The target is a pyridoxamine 5'-phosphate oxidase family protein from Streptacidiphilus.

Target sequence: MEAPRGDDRSVQWGRSAGALGPLAPPPARLPAATIEGMTTLRAEHLDRGSALDLLADARTGRVIYTVAAMPAVWPAPFRVAPDGGVLLRTASDSGLAQAIGGTLVAFEADDLHDHDGTGWCVTLLGRAVVGAEDPANGAVEIHILPEAVHGRRFHEPTQHS

Starting minibinder: GIVEEIARDLREILRDVLDGRITPEDAAGRVYTLLQYYYRTVDPPDEELEDALENLFWVLEGSTNEEKIRRVARHWLEKLS

Predicted complex (target, then binder):
């Protein structure tokens, strides 16, 4: 089951199949196509460069990280660094800044159209590095390294050639 | 226009924080909503308003230091005329 459902901005709980053994090609035949009456979106896997370009167009995303052995999610304005990683800021005294350094985290951004579920989503996974406090405003910059980048674009089912 | 509308709404949020009528957590949510509206509607960027929205979001959401929160809130309330 692909982690981001993405098709209506709601996170839905999962369900999947395909050829067993080695990782199969994209699971285009997943059961969603068998649900009568539902519009089935066509998903395209994006290469790293295309995914990073889309990520750079977004303004806000979500950090998924661990604190006290529990998952936590933090919404954040962000920028993409020259290395393709994520740059975000928080108060130096925040729970996020205190917990995240050196840990493996995920970052997700998307632009999904509520009406038809088309658009894209990008997930970036990497270690977080917490920078020095900016003396002007008491903020720290967090750099999430781009160790893995996965992107998908969702299209309407094609009816033309 | 839209910049003044957003600035006015932001000032109201800041007064509510300073008067103790809403929590920093609730204020962060309202600032986030304004920030999303700003991103969708303001072009070209208004640097001062963008800085205010982003700075206030991460302070309100992230800081547990009430004195810092109040200081940053007063700063932006004064700067946004």
């Amino acid at each position: 089951m692909e982690a981001p459902r993405g098709d209506d901005r709601s996170v839905q709980w999962g369900r999947s199949a395909g050829a067993l053994g080695p990782l199969a090609p994209p699971p285009a035949r997943l059961p969603a196509a068998t649900i009568e009456g539902m519009t089935t979106l066509r998903a395209e896997h994006l290469d790293r460069g295309s995914a990073l370009d889309l990520l750079a167009d977004a303004r806000t995303g979500r950090v998924i990280y661990t604190v006290a052995a529990m998952p936590a999610v933090w919404p954040a304005p962000f920028r993409v660094a020259p290395d393709g990683g994520v740059l975000l800021r928080t108060a130096s005294d925040s729970g996020l800044a205190q917990a995240i350094g050196g840990t493996l985290v995920a970052f997700e951004a998307d632009d999904l159209h509520d009406h038809d579920g088309t658009g894209w989503c990008v997930t970036l996974l990497g270690r977080a590095v917490v920078g020095a406090e900016d003396p002007a405003n008491g903020a720290v910059e967090i750099h999430i390294l781009p160790e893995a980048v996965h992107g998908r674009r969702f299209h309407e089912p094609t009816q033309h050639s | 226009g839209i910049v003044e509308e957003i600035a006015r709404d932001l000032r109201e949020i800041l007064r509510d924080v300073l008067d103790g009528r809403i929590t920093p957590e609730d204020a962060a949510g309202r600032v986030y909503t304004l920030l999303q509206y700003y991103y969708r509607t303001v072009d070209p960027p208004d640097e001062e308003l963008e800085d205010a929205l982003e700075n206030l979001f991460w302070v309100l959401e992230g800081s547990t230091n009430e004195e810092k929160i109040r200081r940053v809130a007063r700063h932006w309330l004064e700067k946004l005329s």

Every structure and effect described here comes from computer prediction, not from measurement.

The first trial changes the binder's Ser63 to Ile. This loop serine hydrogen bonds to the target's Asp93. True or false: the edit weakens predicted binding?

Result: True, and the starting design stays. The variant cannot be placed reliably on the target. Isoleucine has no hydroxyl to offer the aspartate, which probably costs the loop an anchor.

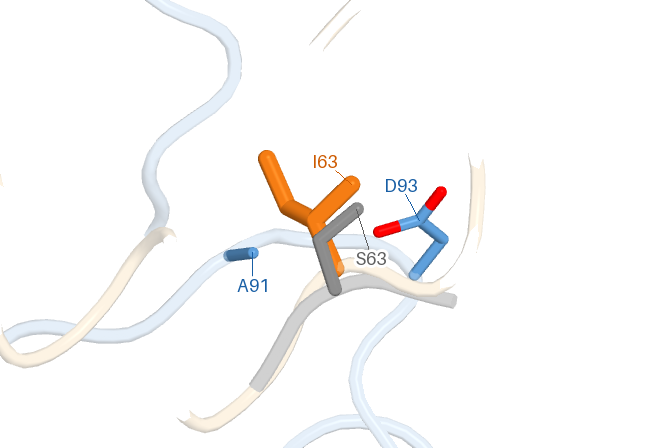
Ser63 to Ile beside the target's Ala91 and Asp93, with the old side chain gray, the new one orange and target residues blue. Each close-up shows one of several predicted models, with close polar atoms joined by dashes; the description keeps to bonds found in a majority of the models.

The next trial changes Leu56 to Thr in the binder's third helix, where the leucine makes no lasting target contact. Do the variant and the starting design bind about equally in the model?

Result: No, the variant is predicted to bind far better, and Thr56 is kept. Threonine makes no lasting contact either, but the binder repositions. Its Tyr32 gains the target's Ala76, and its Tyr39 gains Thr60 and Pro77. The effect seems indirect, perhaps arising from how the smaller side chain lets the helices settle.

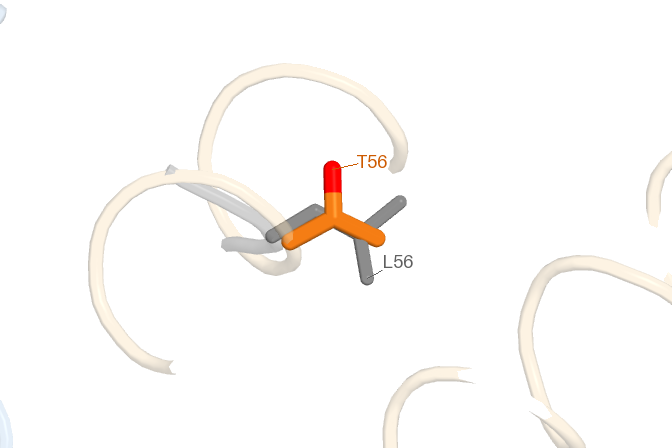
Leu56 to Thr, with the old binder overlaid on the new pose and no target residue near enough to draw.

This trial combines Glu25 to Tyr, Phe57 to Ile and Trp58 to Tyr. The binder's Glu25 has no regular partner, Phe57 rests on the target's Pro75 and Pro77, and Trp58 covers Arg89 to Ala91 and Asn137 to Ala139. What do these edits do to predicted binding?

Result: They impair it greatly and are dropped. The pose moves, Tyr25 and Ile57 hold no contact, Tyr58 keeps only Arg89, and the binder's Tyr32 leaves Thr60. Lost packing is a plausible cause, but no single edit can be blamed.

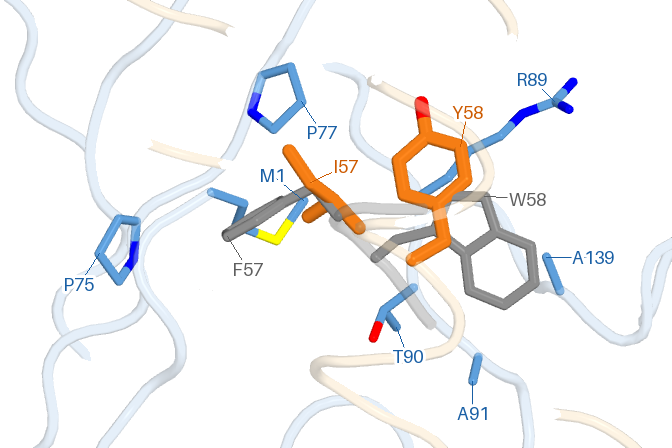
Trp58 to Tyr and Phe57 to Ile, near the target's Pro75, Pro77, Arg89 and Thr90.

Next comes His75 to Arg in the binder's fourth helix. The histidine has no consistent contact with the target. True or false: this makes the design a weaker binder in the model?

Result: False; predicted binding hardly shifts, and the edit is not kept. The longer arginine hydrogen bonds to the target's Asn137, while the binder's Tyr32 loses Ala76 and its Tyr39 loses Pro77. The gain and losses may cancel.

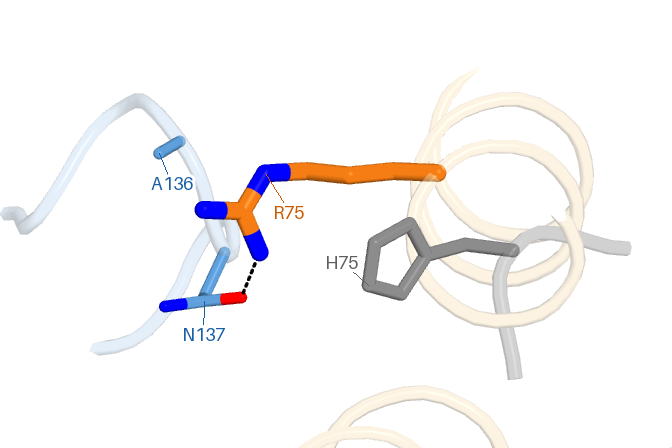
His75 to Arg beside the target's Ala136 and Asn137.

Now Asn55 changes to Ile in the binder's third helix, where the asparagine only brushes the target's Asn137. Is it true that the variant and the best design so far are predicted to bind about equally?

Result: No, the variant fares far worse and is dropped. No dependable placement emerges. So light a contact explains little, though a branched, oily side chain may suit these polar surroundings poorly.

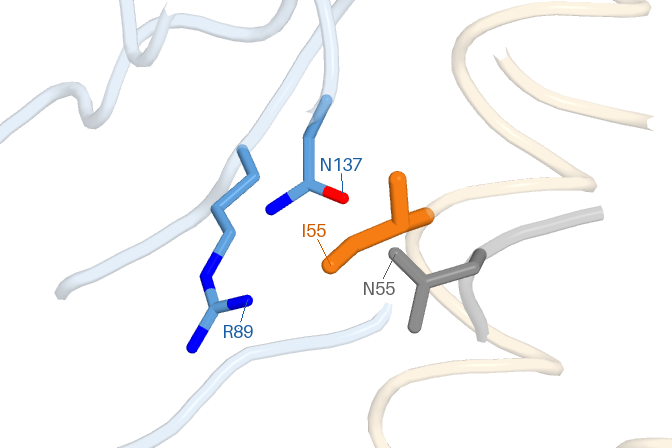
Asn55 to Ile near the target's Arg89 and Asn137.

The binder's Ser63, hydrogen bonded to the target's Asp93, now changes to Ala. How does this affect predicted binding?

Result: It impairs binding in the model, so serine stays. Alanine only grazes Ala91 and Asp93. Since this edit removes the hydroxyl without adding bulk, it suggests that the hydrogen bond itself matters.

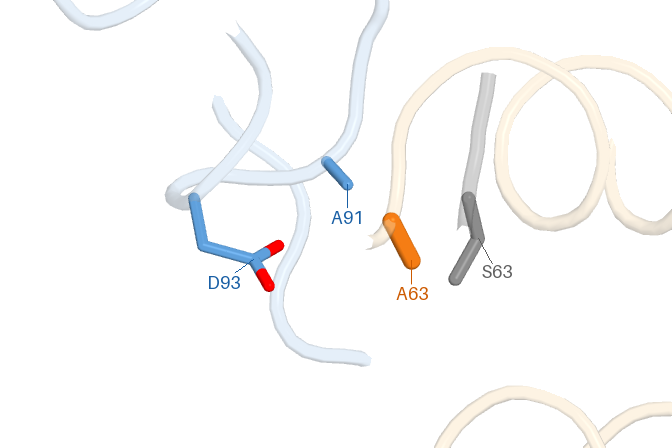
Ser63 to Ala beside the target's Ala91 and Asp93.

This trial joins Tyr39 to Trp, Glu54 to Tyr and Thr64 to Asn. The binder's Tyr39 lies against the target's Arg59, Thr60 and Pro77, Glu54 forms salt bridges with Arg59 and Arg79, and Thr64 bonds to Asp93 through its backbone. True or false: predicted binding weakens?

Result: True, by a large margin, and all three are dropped. The model settles on no trustworthy arrangement. Removing an acid that faces arginines could hurt, as could a bulkier ring, but the edits cannot be separated.

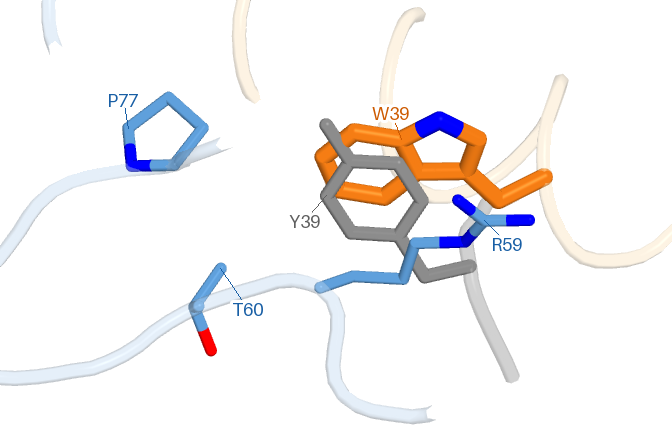
Tyr39 to Trp near the target's Arg59, Thr60 and Pro77.

Another trial changes the binder's Ser63 to Asn, swapping the hydroxyl that bonds to the target's Asp93 for an amide. Are the variant and the best design so far about equal in expected binding?

Result: No, the variant is predicted to bind worse and is set aside. Asparagine only skims Ala91 and Asp93, and the binder's Thr64 loses its backbone bond to Asp93. Polarity alone seems insufficient: with Ile, Ala and Asn all behind, the loop probably needs serine's short reach as well as its hydroxyl.

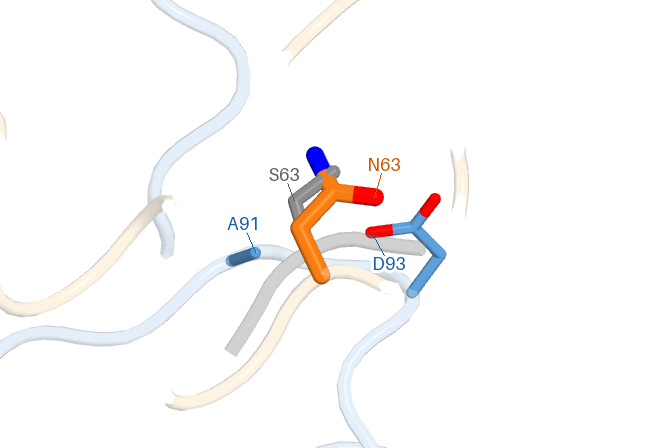
Ser63 to Asn beside the target's Ala91 and Asp93.

Next, Tyr39 changes to Glu in the binder's second helix. The ring sits against the target's Arg59, Thr60 and Pro77. What happens to predicted binding?

Result: It falls sharply, and tyrosine stays. Glutamate still touches Arg59 and hydrogen bonds to its backbone, but gives up Thr60 and Pro77. The binder's Leu35 gains contact with Thr60 while Gln36 loses its bond there. Despite the nearby positive charge, this spot appears to favor a broad ring over an acid.

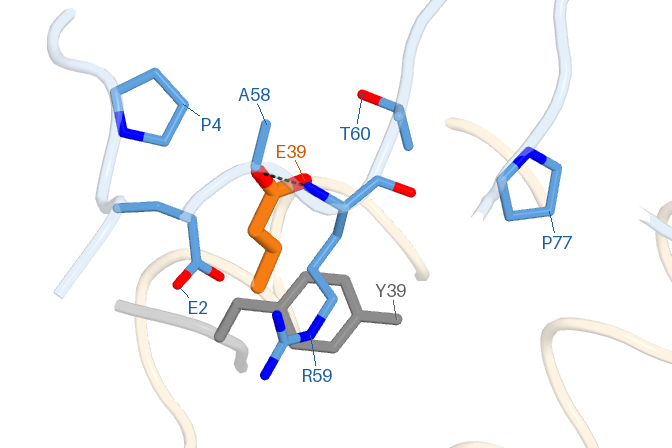
Tyr39 to Glu near the target's Arg59, Thr60 and Pro77.

The following trial changes Glu50 to Asp in the binder's third helix. The glutamate forms salt bridges with the target's Arg59 and Arg79. True or false: the edit makes for a weaker predicted binder?

Result: True, much weaker, so glutamate stays. Aspartate pairs with Arg79 but loses Arg59. It carries the same charge on a chain one carbon shorter, so reach is the likely problem.

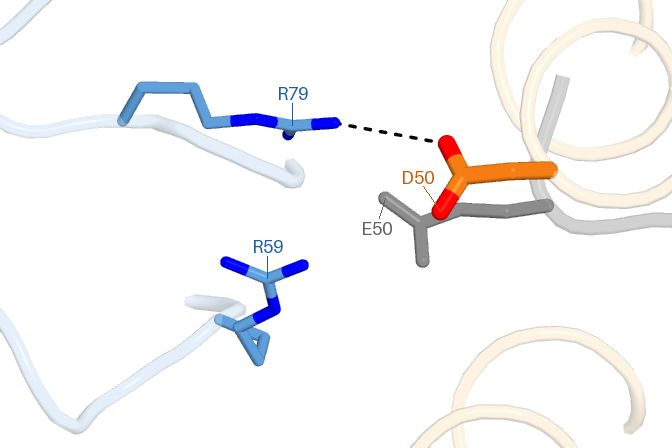
Glu50 to Asp facing the target's Arg59 and Arg79.

Now the binder's Gly62, at the end of the third helix, changes to Ala. Glycine lightly touches the target's Trp74, Thr90, Ala91 and Asp93 to Gly95. Does the variant bind about as well as the best design so far in the model?

Result: No, it is predicted to bind far worse and is discarded. Its position on the target becomes uncertain. The backbone comes so close here that even a methyl group may not fit, or the helix end may need a shape that glycine adopts most easily.

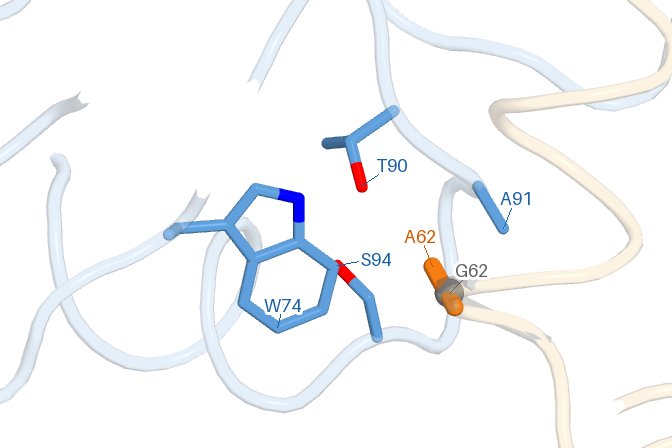
Gly62 to Ala among the target's Trp74, Thr90, Ala91 and Ser94.

This trial changes the binder's Trp58 to Ile. The tryptophan spreads from the target's Arg89, Thr90 and Ala91 across to Asn137, Gly138 and Ala139. What does the edit do to predicted binding?

Result: It enhances it greatly, and Ile58 is carried forward. Isoleucine holds only Arg89 and Thr90, and the binder resettles. Its Asn55 now hydrogen bonds to Arg89 and presses against Asn137, and its Lys68 meets Gly138, although Tyr32 loses Pro75 and Ala76, and Leu35 loses Pro77. A compact nonpolar side chain may let its neighbors approach more closely than a large ring does.

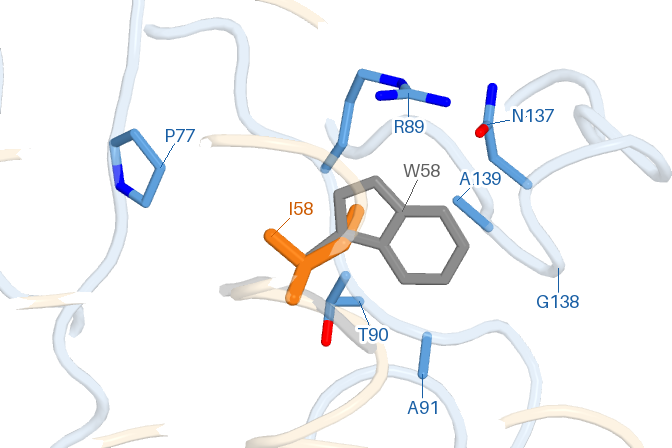
Trp58 to Ile near the target's Arg89 to Ala91 and Asn137 to Ala139.

The next trial combines Asp43 to Lys, Glu61 to His and His75 to Arg. The binder's Asp43, in a loop, has no stable target contact, Glu61 grazes the target's Trp74 and Pro75, and His75 grazes Asn137. True or false: the edits weaken predicted binding?

Result: False; it becomes stronger, and all three are kept. His61 nestles against Trp74 and Pro75, Arg75 brushes Ala136 and Asn137, and Lys43 finds no partner. The binder's Tyr32 regains Pro75, while Leu35 and Tyr39 meet Pro77. Histidine's ring plausibly suits the ringed residues opposite, but this trial cannot assign the credit.

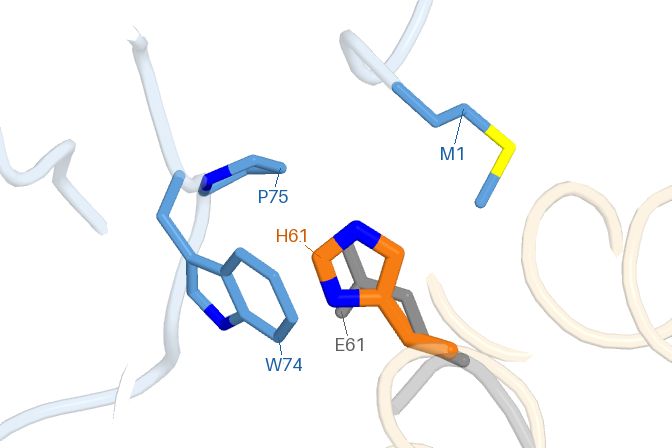
Glu61 to His near the target's Trp74 and Pro75.

Now Gln36 to Leu, Phe57 to Trp and Gly62 to Ser come together. The binder's Gln36 hydrogen bonds to the target's Thr60, Phe57 rests on Pro77, and Gly62 skims Trp74, Ala91 and Asp93 to Gly95. Is predicted binding about equal to that of the best design so far?

Result: No, it is far worse, and the edits are dropped. Leu36 merely brushes Thr60, and Trp57 keeps Pro77. Ser62 meets Trp74 and bonds to Thr90 and the Ala91 backbone, and the binder's Glu54 gains a salt bridge with Arg79. However, its Tyr32 loses Thr60 and Pro75, and Leu35 loses Pro77. Loosening of the second helix may outweigh the new bonds, though the responsible edit is unknown.

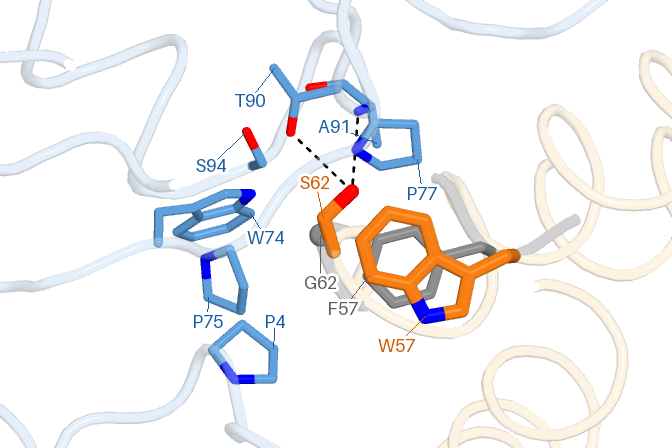
Gly62 to Ser and Phe57 to Trp, near the target's Trp74, Pro77, Thr90 and Ala91.

Another trial groups Glu25 to Gly, Arg71 to Lys and Arg75 to Phe. The binder's Glu25 holds no target contact, Arg71 bonds to the backbone of the target's Ala136, and Arg75 brushes Ala136 and Asn137. What is the effect on predicted binding?

Result: It is essentially unchanged, and the edits are not adopted. None of the new residues keeps a contact. As the pose shifts, the binder's Tyr32 gains Ala76, Glu54 leaves Pro77, and Asn55 and Val72 no longer lie against Asn137. This edge of the interface seems forgiving, unless the edits offset one another.

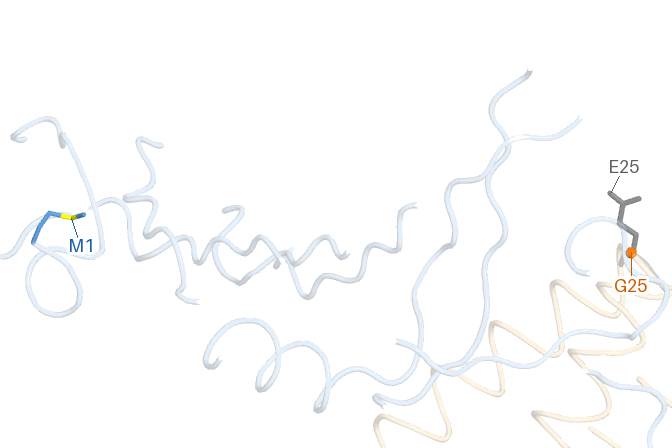
Glu25 to Gly near the target's Met1.

Next, the binder's Tyr39 changes to Phe, removing the hydroxyl from the ring that touches the target's Arg59, Thr60 and Pro77. True or false: this gives a weaker binder in the model?

Result: False; predicted binding barely moves, and tyrosine stays. Phenylalanine keeps Arg59 and Thr60 but not Pro77. The binder's Tyr32 gains Ala76, and its Asn65 gains a backbone bond to Asp93. Alongside the glutamate result, this suggests the ring matters more than the hydroxyl.

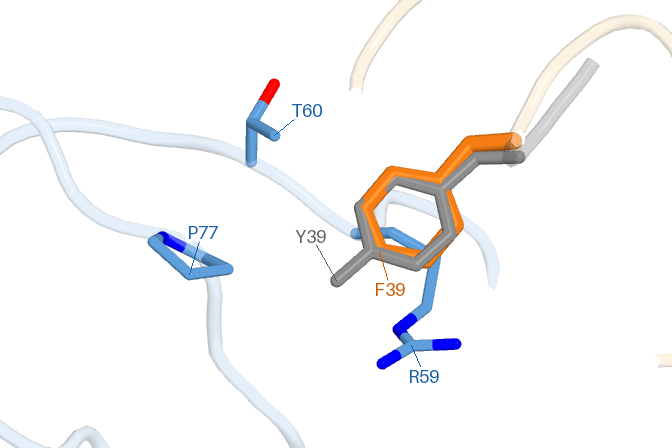
Tyr39 to Phe near the target's Arg59, Thr60 and Pro77.

This trial changes the binder's Gly62 to Tyr, where glycine lightly contacts the target's Trp74, Ala91 and Asp93 to Gly95. Do the variant and the best design so far bind about equally in the prediction?

Result: No, the variant is far worse and is dropped. Tyrosine lies against Trp74 and bonds to the Pro75 backbone, but the binder is displaced. Its Tyr32 loses Pro75, Leu35 loses Pro77, and Tyr39 loses Thr60. Together with the Ala and Ser variants, this suggests there is little room for any side chain.

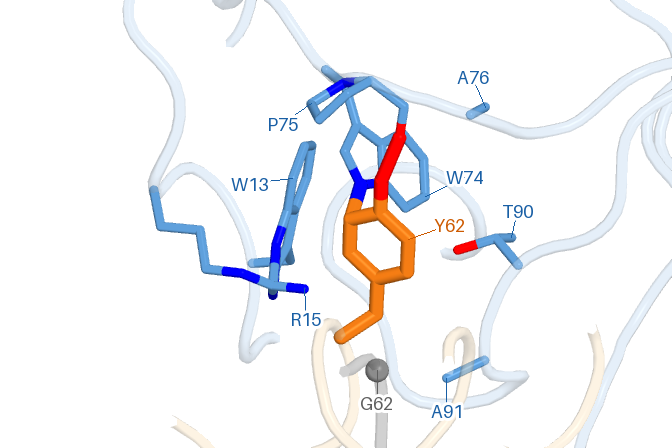
Gly62 to Tyr near the target's Trp74, Pro75, Thr90 and Ala91.

The best design overall carries Asp43 to Lys, Leu56 to Thr, Trp58 to Ile, Glu61 to His and His75 to Arg. It has a confidently modelled interface and is predicted to bind far better than the start.

Final sequence: GIVEEIARDLREILRDVLDGRITPEDAAGRVYTLLQYYYRTVKPPDEELEDALENTFIVLHGSTNEEKIRRVARRWLEKLS

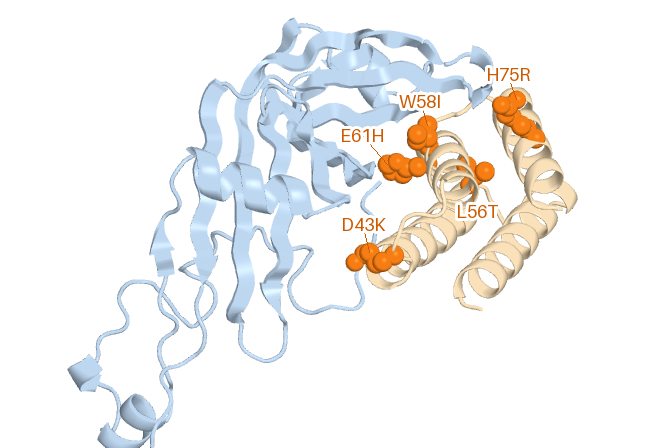
The final complex, with the target pale blue, the binder pale orange and the side chains that differ from the start as orange spheres.

The predictions favor a binder that covers the target's Thr60, Trp74, Pro75 and Pro77 with rings and nonpolar side chains, here Tyr32, Leu35, Phe57, His61 and either Tyr or Phe at 39. Beside these, the binder's Gln36 bonds to Thr60. The target's Arg59 and Arg79 call for acid with enough reach, supplied by the binder's Glu50 and supported by Glu54. The target's Asp93 is held by the binder's Ser63 hydroxyl, Thr64 backbone and Lys68 charge.

Near the target's Arg89 to Ala91, the predictions favor compact Ile at binder position 58, polar Asn at 55 and Gly at 62. They also favor Thr over Leu at 56, despite its lack of direct contact, while positions 71 and 75 appear more tolerant. They argue against a side chain at 62, replacing Ser63, shortening Glu50, an acid at 39 or Ile at 55, and against gaining a local bond at the cost of packing across the rest of the interface.